Designing a nanobody against an HTH domain-containing protein

The target is an HTH domain-containing protein from Candidatus Thorarchaeota.

Target sequence: MELDEIKTKTERELRYRRGRSRNYPRFKKLLAKYKEVGEPMSLEDVEKYMGVTHHTLRGYAKDLNMKMIIFTDEEGNRWLAFKEYPK

Starting nanobody, numbered sequentially along the chain: QVQLQESGGGLVQPGGSLRLSCAASGLSISGAIMSWYRQAPGKERELVATTYPFPGSTQYADSVKGRFTISRDNAKNTVSLQMNSLKPEDTAVYYCNLWKYVGGVQGDYWGQGTQVTVSS

Backbone model:
């Protein structure tokens, strides 16, 4: 590792914020769609749309005071629903 | 306009069975998270069982696992709770809950409750 390959704290924080900046607005649009339709969404399709796993999505939901619920139907398909935490 | 009507409560001896029913009107339960809660005198209301919008997608409180079965019938707009091997500690008022977003706004509806008494 060459000395000039060492990343500063600022450069790492900018990359983190840039990634969250793109994905967080996409998640808000997803959540708004869910609230409007009122039906569960395919977990696989949501992960493809967001480009992240459900672990990251759960973090976004928690930041918005939403509980993310994953459930499996009798055919083994996984689905996603959201519920607001009690205020 | 949305109403939940519970039925099937009563007095039963320990080891007995009861079947609770909850009929919804004014809103389809399709897509809704349906739950049964219970509240014993002097205690906080607790979650008993939940059925998610698809068949076979259920969760239970540890205290009722293997004894209670929640089921839903979207066509009849009803949810039921089969309670077997009842114990005195199951004595409570049982409430049906419907949770669903409607047009971007959360809907959180409750029935009036039905009394279950298990007397030794």
């Amino acid at each position: 590792m060459e000395l000039d390959e060492i990343k500063t704290k600022t450069e790492r924080e900018l990359r983190y914020r840039r990634g969250r900046s793109r994905n967080y607005p996409r998640f808000k649009k997803l959540l708004a769609k869910y609230k409007e339709v009122g039906e569960p969404m395919s977990l696989e399709d949501v992960e493809k749309y967001m480009g992240v796993t459900h672990h990251t999505l759960r973090g976004y939901a928690k930041d918005l005071n939403m509980k993310m619920i994953i459930f499996t139907d009798e055919e083994g398909n996984r689905w996603l629903a959201f519920k607001e935490y009690p205020k | 306009q949305v109403q939940l009507q519970e039925s099937g409560g009563g007095l039963v001896q320990p080891g007995g069975s009861l079947r609770l029913s909850c009929a919804a009107s004014g809103l389809s339960i399709s897509g809704a998270i349906m739950s049964w809660y219970r509240q014993a005198p002097g205690k906080e209301r607790e979650l008993v069982a939940t059925t998610y919008p698809f068949p076979g997608s259920t969760q239970y409180a540890d205290s009722v696992k293997g004894r209670f079965t929640i089921s839903r019938d979207n066509a009849k707009n009803t949810v039921s709770l089969q309670m077997n091997s009842l114990k005195p500690e199951d004595t409570a008022v049982y409430y049906c809950n419907l949770w669903k977003y409607v047009g971007g706004v959360q809907g959180d509806y409750w029935g009036q409750g039905t009394q279950v008494t298990v007397s030794s």

Every structure and every effect on binding described here is a computational prediction, not a measurement.

1. The first variant, Y52P+G56N, changes two residues in the binder's CDR2. Y52 rests against I69 and F71 on a target strand, while G56 only grazes the target's T72 and E74. This variant should bind less avidly than the starting design, which remains the reference (the best design so far). No reliable bound arrangement emerges for it. Proline may fail to cover the hydrophobic pair, and replacing glycine may strain the loop, but the two effects cannot be separated.

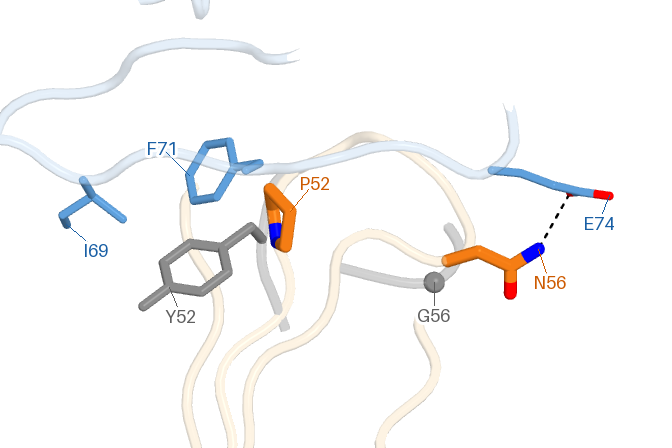
Y52P+G56N near target residues I69, F71 and E74, with old side chains in gray, new ones in orange and the target's residues in blue. These views use one predicted model apiece and draw its polar contacts as dashes; some don't hold up in repeat predictions, and the text doesn't count them.

2. P55N+Y101I alters two loops. In CDR2, P55 brushes the target's D73 and E74. In CDR3, Y101 lies against the target's Y34, K35 and M66 and hydrogen-bonds to E84. The pair is predicted to make the binder less sticky and is dropped. The modelled complex is too uncertain to read. Isoleucine lacks tyrosine's ring and hydroxyl, which makes it a plausible culprit, though P55N may contribute.

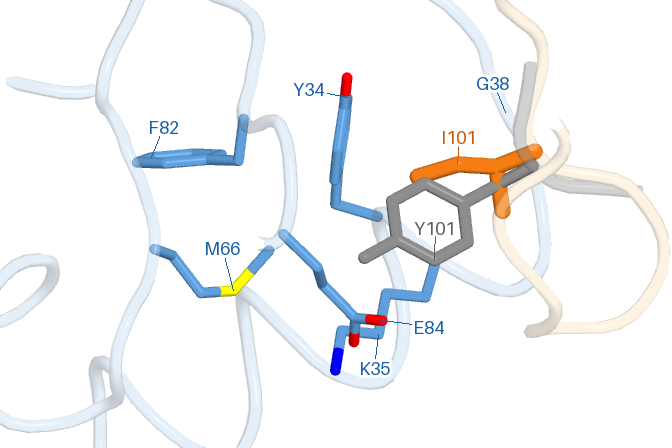
Y101I with target residues Y34, K35, G38, M66, F82 and E84.

3. Y52R acts alone on the CDR2 tyrosine that covers the target's I69 and F71. It is expected to weaken binding, so the reference stands. Again there is no dependable placement of the binder. These two greasy target side chains offer nothing to balance arginine's charge, and they probably suit an aromatic ring better.

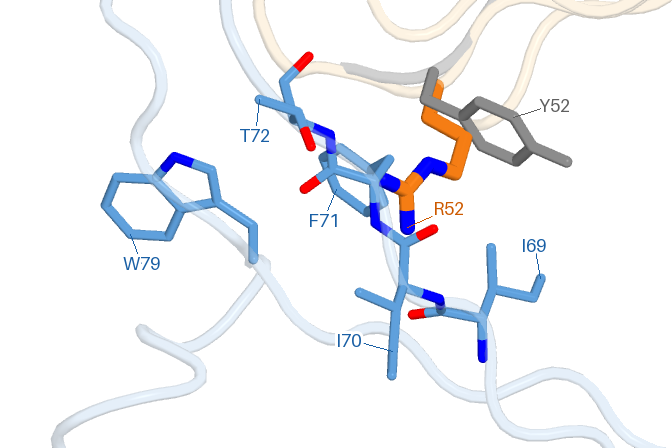
Y52R, laid onto the earlier design's pose, beside target residues I69, F71 and T72.

4. S30G+G104P replaces a CDR1 serine at the fringe of the target's E39 and a CDR3 glycine whose backbone hydrogen-bonds to that of the target's K35. The mutations leave the predicted hold looser, and neither is kept. The binder's position is unresolved. Proline has no amide hydrogen and restricts the backbone, so it could disrupt the pairing with K35, but S30G cannot be cleared of blame.

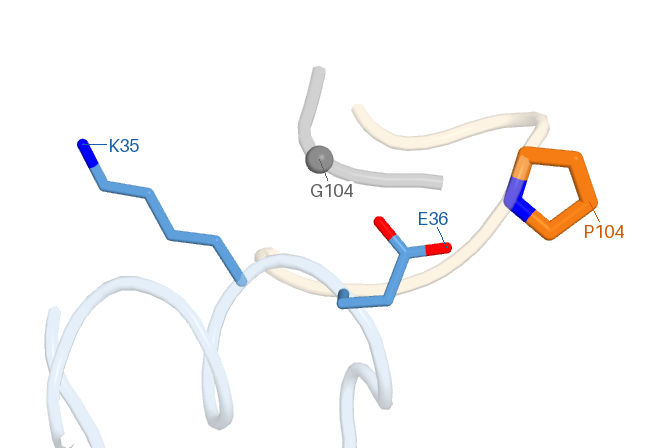
G104P, laid onto the earlier design's pose, next to target residues K35 and E36.

5. G103N adds a polar side chain in CDR3, where the glycine skims K35 and E36 on a target helix. The variant should bind about as avidly as the reference and is not adopted. Asparagine makes the same marginal contact, suggesting that its side chain has little to do here. Elsewhere, binder S30 gains a hydrogen bond to the target's E39, without a clear effect on the outcome.

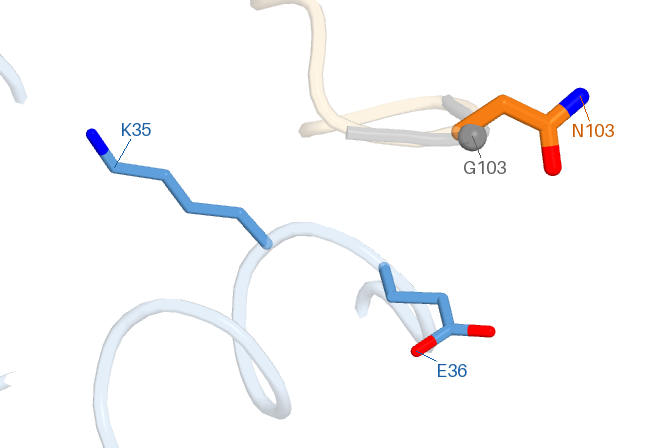
G103N alongside target residues K35 and E36.

6. P55H swaps the CDR2 proline that sits just within reach of the target's D73 and E74. The binder is predicted to become stickier, and this variant is the new reference. Histidine settles against E74. Binder S57 also gains a backbone-to-backbone hydrogen bond with the target's T72, and binder K100 forms a salt bridge with E39. The benefit may therefore come from a shift in how the loops sit as much as from the histidine itself.

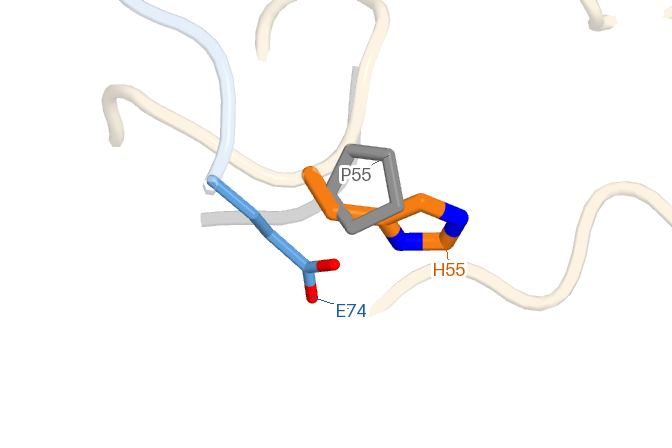
P55H beside target residue E74.

7. P53N replaces the CDR2 proline nestled against the target's P40 and F71. Binding is expected to weaken, and the mutation is discarded. Asparagine loses F71 and keeps only a faint touch on P40, while the newly gained S57 backbone bond and K100 salt bridge disappear. Proline probably supplies both a nonpolar surface for these target rings and stiffness for the loop.

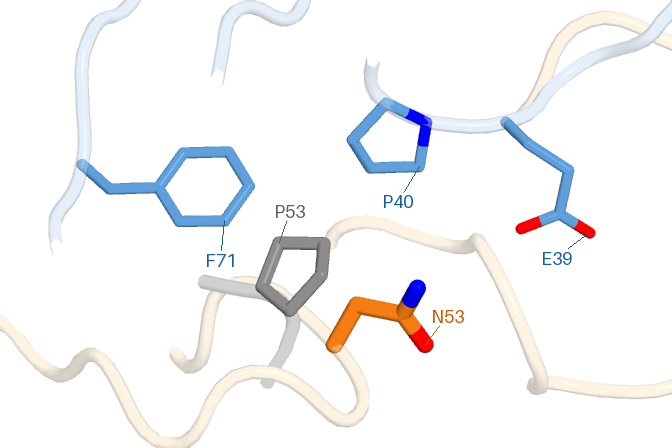
P53N with target residues E39, P40 and F71.

8. G103A puts a methyl group on the CDR3 glycine at the edge of the target's K35 and E36. The predicted hold stays about as it was, so glycine is retained. Alanine, like asparagine, hardly engages either residue. The position seems to have room for a modest side chain without rewarding one.

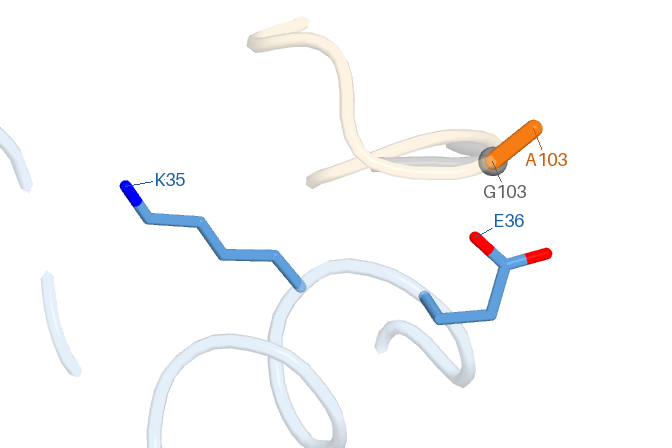
G103A alongside target residues K35 and E36.

9. Y101N changes the CDR3 tyrosine that, in the current reference, leans on the target's Y34, K35 and M66. This variant should bind far less avidly and is set aside. It yields no trustworthy model of the complex. A short polar amide is probably unable to cover the aromatic ring, lysine stem and methionine that tyrosine spans.

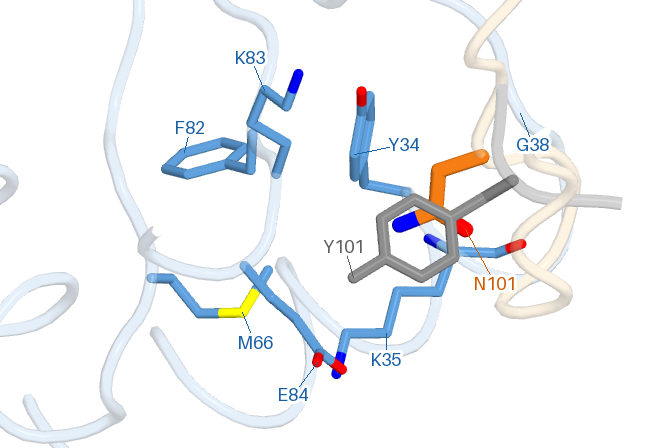
Y101N, laid onto the earlier design's pose, among target residues Y34, K35, M66 and E84.

10. Y101T puts a small, branched side chain in place of the same tyrosine against the target's Y34, K35 and M66. The prediction is a far less sticky binder, and Y101 stays. Once more the docking is uncertain. Threonine has a hydroxyl, but holds it close to the backbone, so the likely missing ingredient is the ring's reach and broad face.

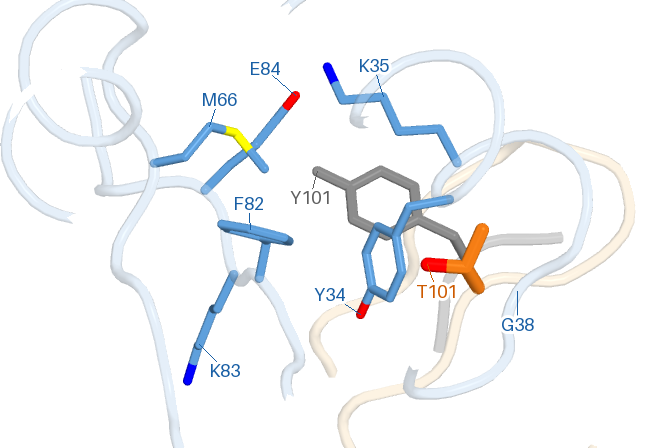
Y101T among target residues Y34, K35, M66 and E84.

11. G31F places a ring in CDR1, where glycine makes only glancing contact with the target loop of G38, E39 and P40. It is expected to improve binding and joins H55 in the new reference. F31 lies against E39 and P40, although the salt bridge from binder K100 to E39 is lost. Covering the proline and the nonpolar stem of the glutamate appears to be worth more than that charge pair.

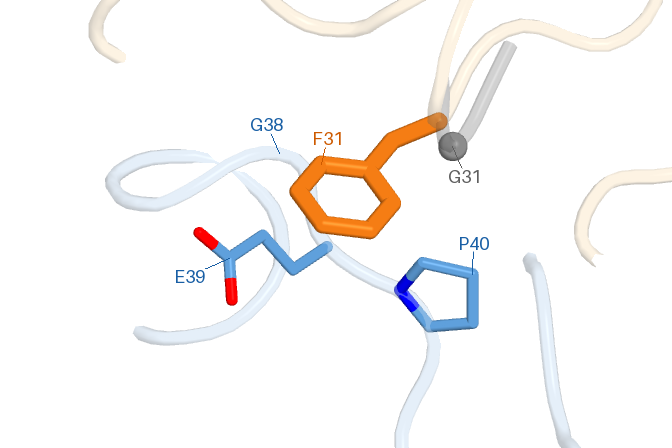
G31F by target residues G38, E39 and P40.

12. F54D puts an acid in place of the CDR2 phenylalanine that contacts the target's P40, F71, D73 and W79. It leaves the predicted hold far looser and is not carried forward. Aspartate retains only a slight contact with D73, and binder S57 loses its contact with F71 and a hydrogen bond to T72. The likely cost is uncovering three target rings, perhaps compounded by placing a negative charge near D73.

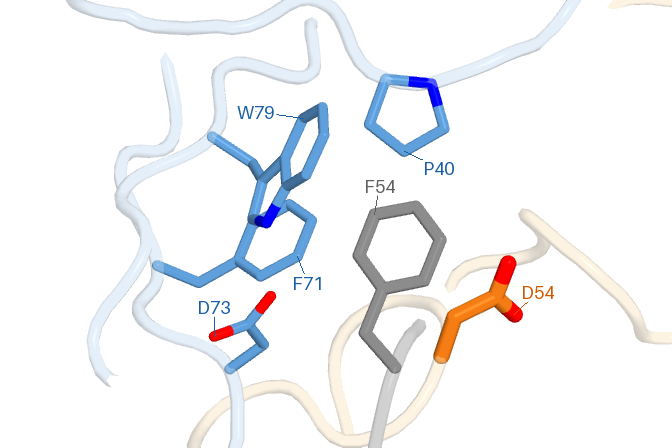
F54D with target residues P40, F71, D73 and W79.

13. F54S substitutes a small, neutral residue for that phenylalanine amid the target's P40, F71, D73 and W79. The variant should bind far less avidly, so the reference is unchanged. Serine scarcely reaches D73 and misses the rest, and binder S57 loses two hydrogen bonds to T72. Since serine is uncharged, lost nonpolar contact explains both this result and the last better than repulsion does.

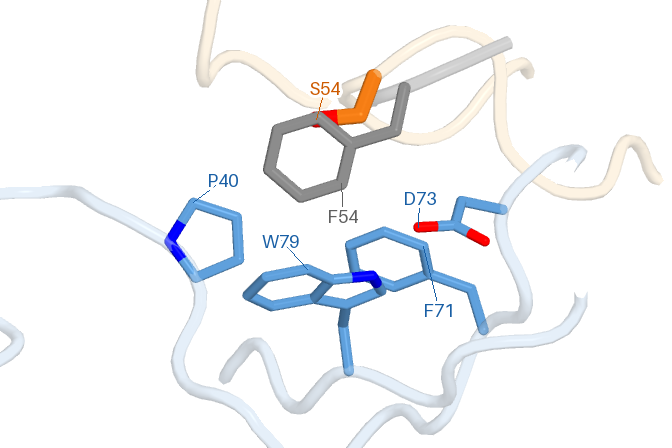
F54S with target residues P40, F71, D73 and W79.

14. W99F shrinks a CDR3 aromatic that, in this reference, rests on the target's K83. The binder comes out stickier in the prediction, and the reference now carries G31F+P55H+W99F. Phenylalanine contacts both F82 and K83. Three hydrogen bonds to the target's backbone also appear: from binder K100 to V37, from the backbone of G103 to E36, and from Q106 to E84. The smaller ring may let the whole of CDR3 seat more closely.

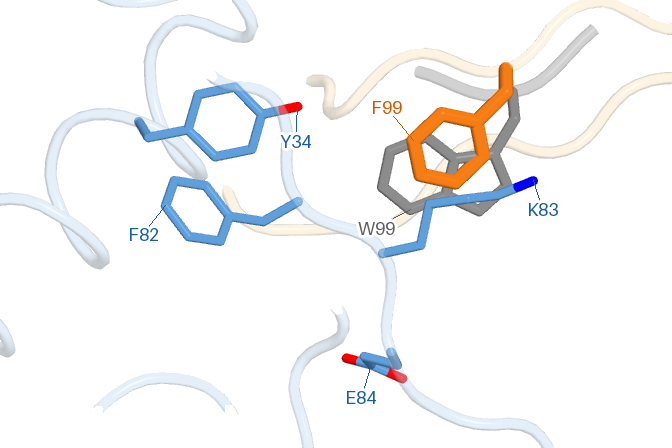
W99F near target residues Y34, F82, K83 and E84.

15. F54K+V102L replaces the CDR2 ring that contacts the target's P40, F71, D73 and W79, along with a CDR3 valine on the outskirts of K35 and E36. Together they are expected to weaken binding, and the variant is dropped. K54 still lies along F71 and W79 but misses P40 and D73, while L102 remains as peripheral as valine. Binder S57 loses two hydrogen bonds to T72, and K100 loses its bond to V37. These losses could explain the decline, but it cannot be assigned to either mutation alone.

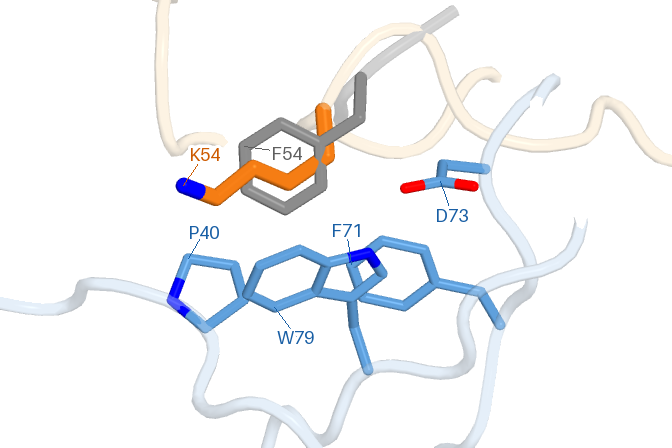
F54K with target residues P40, F71, D73 and W79.

16. F54K+H55P pairs the same lysine with a return to the original proline in CDR2. In the reference, F54 contacts the target's P40, F71, D73 and W79, and H55 by now only brushes E74. The predicted hold is tighter, and this variant becomes the reference. K54 contacts P40, F71 and W79, while P55 rests against E74 and forms a backbone-to-backbone hydrogen bond with it. Binder F31 extends onto V37 and G38, although S57 loses two of its bonds to T72 and K100 its bond to V37. Lysine's long hydrocarbon stem can plausibly cover rings that aspartate and serine cannot reach, and proline may shape the loop to suit it. Neither mutation earns the credit alone, and the best residue at 55 seems to depend on its neighbors.

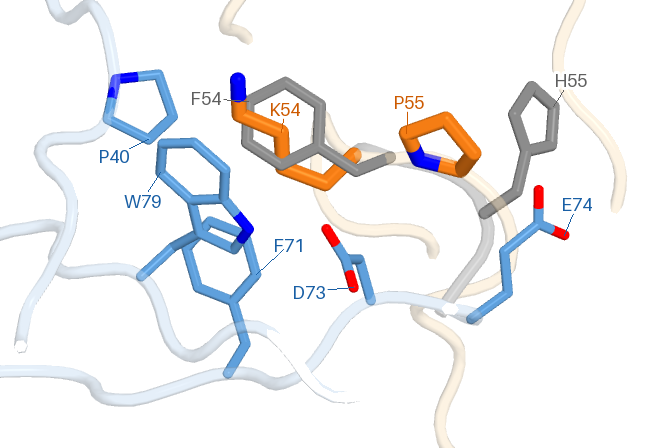
F54K+H55P with target residues P40, F71, D73, E74 and W79.

17. Y101R replaces the CDR3 tyrosine that sits against the target's Y34, K35 and M66 and now also shares a backbone hydrogen bond with G38. The variant should bind far less avidly and is not kept. Arginine reaches Y34 and K35 and hydrogen-bonds to the K35 backbone, but gives up M66 and the G38 bond. Binder F31 also loses V37 and G38, and Y52 loses I69. Length alone is apparently not enough here: the tyrosine ring seems to fill the site in a way that positions the other loops too.

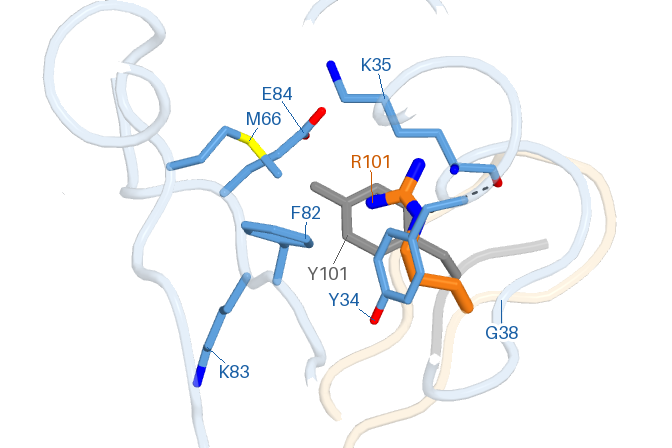
Y101R among target residues Y34, K35, G38, M66 and E84.

The best design overall is variant 16, which differs from the start by G31F+F54K+W99F. It is predicted to bind far better than the starting nanobody, and its interface is modelled with confidence.

Final sequence: QVQLQESGGGLVQPGGSLRLSCAASGLSISFAIMSWYRQAPGKERELVATTYPKPGSTQYADSVKGRFTISRDNAKNTVSLQMNSLKPEDTAVYYCNLFKYVGGVQGDYWGQGTQVTVSS

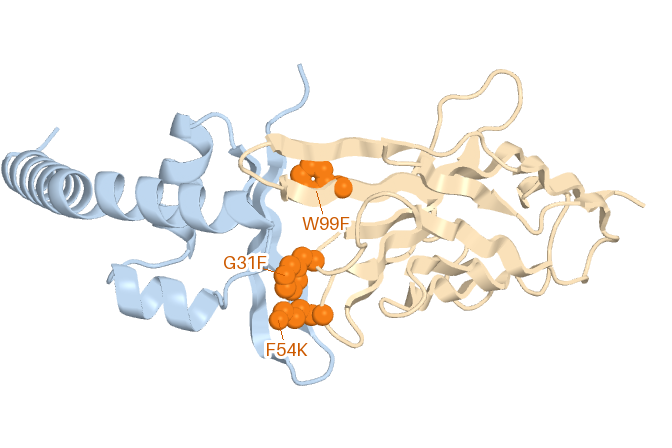
The whole final complex, with the target in pale blue, the binder in pale orange and the side chains that differ from the start as orange spheres.

The predictions favor a binder that covers this target's exposed nonpolar surfaces and pairs with its backbone. In CDR3, they favor tyrosine at 101 against the target's Y34, K35 and M66, and phenylalanine over tryptophan at 99 against F82 and K83. In CDR1, they favor a ring at 31 over the target's V37 to P40. In CDR2, they favor tyrosine at 52 on I69 and F71, proline at 53 on P40 and F71, and a side chain at 54 large enough to span P40, F71 and W79. That can be phenylalanine, or lysine when proline follows at 55.

Hydrogen bonds to the target's backbone complete the modelled interface, linking binder P55 to E74, S57 to T72, Y101 to G38, G103 to E36, G104 to K35 and Q106 to E84. Alanine or asparagine at 103 offers no predicted gain. The predictions argue against short polar residues at 53, 54 and 101, and against arginine at 52 or 101. Proline at 52 or 104 and isoleucine at 101 also look risky, though each appears only alongside a second mutation.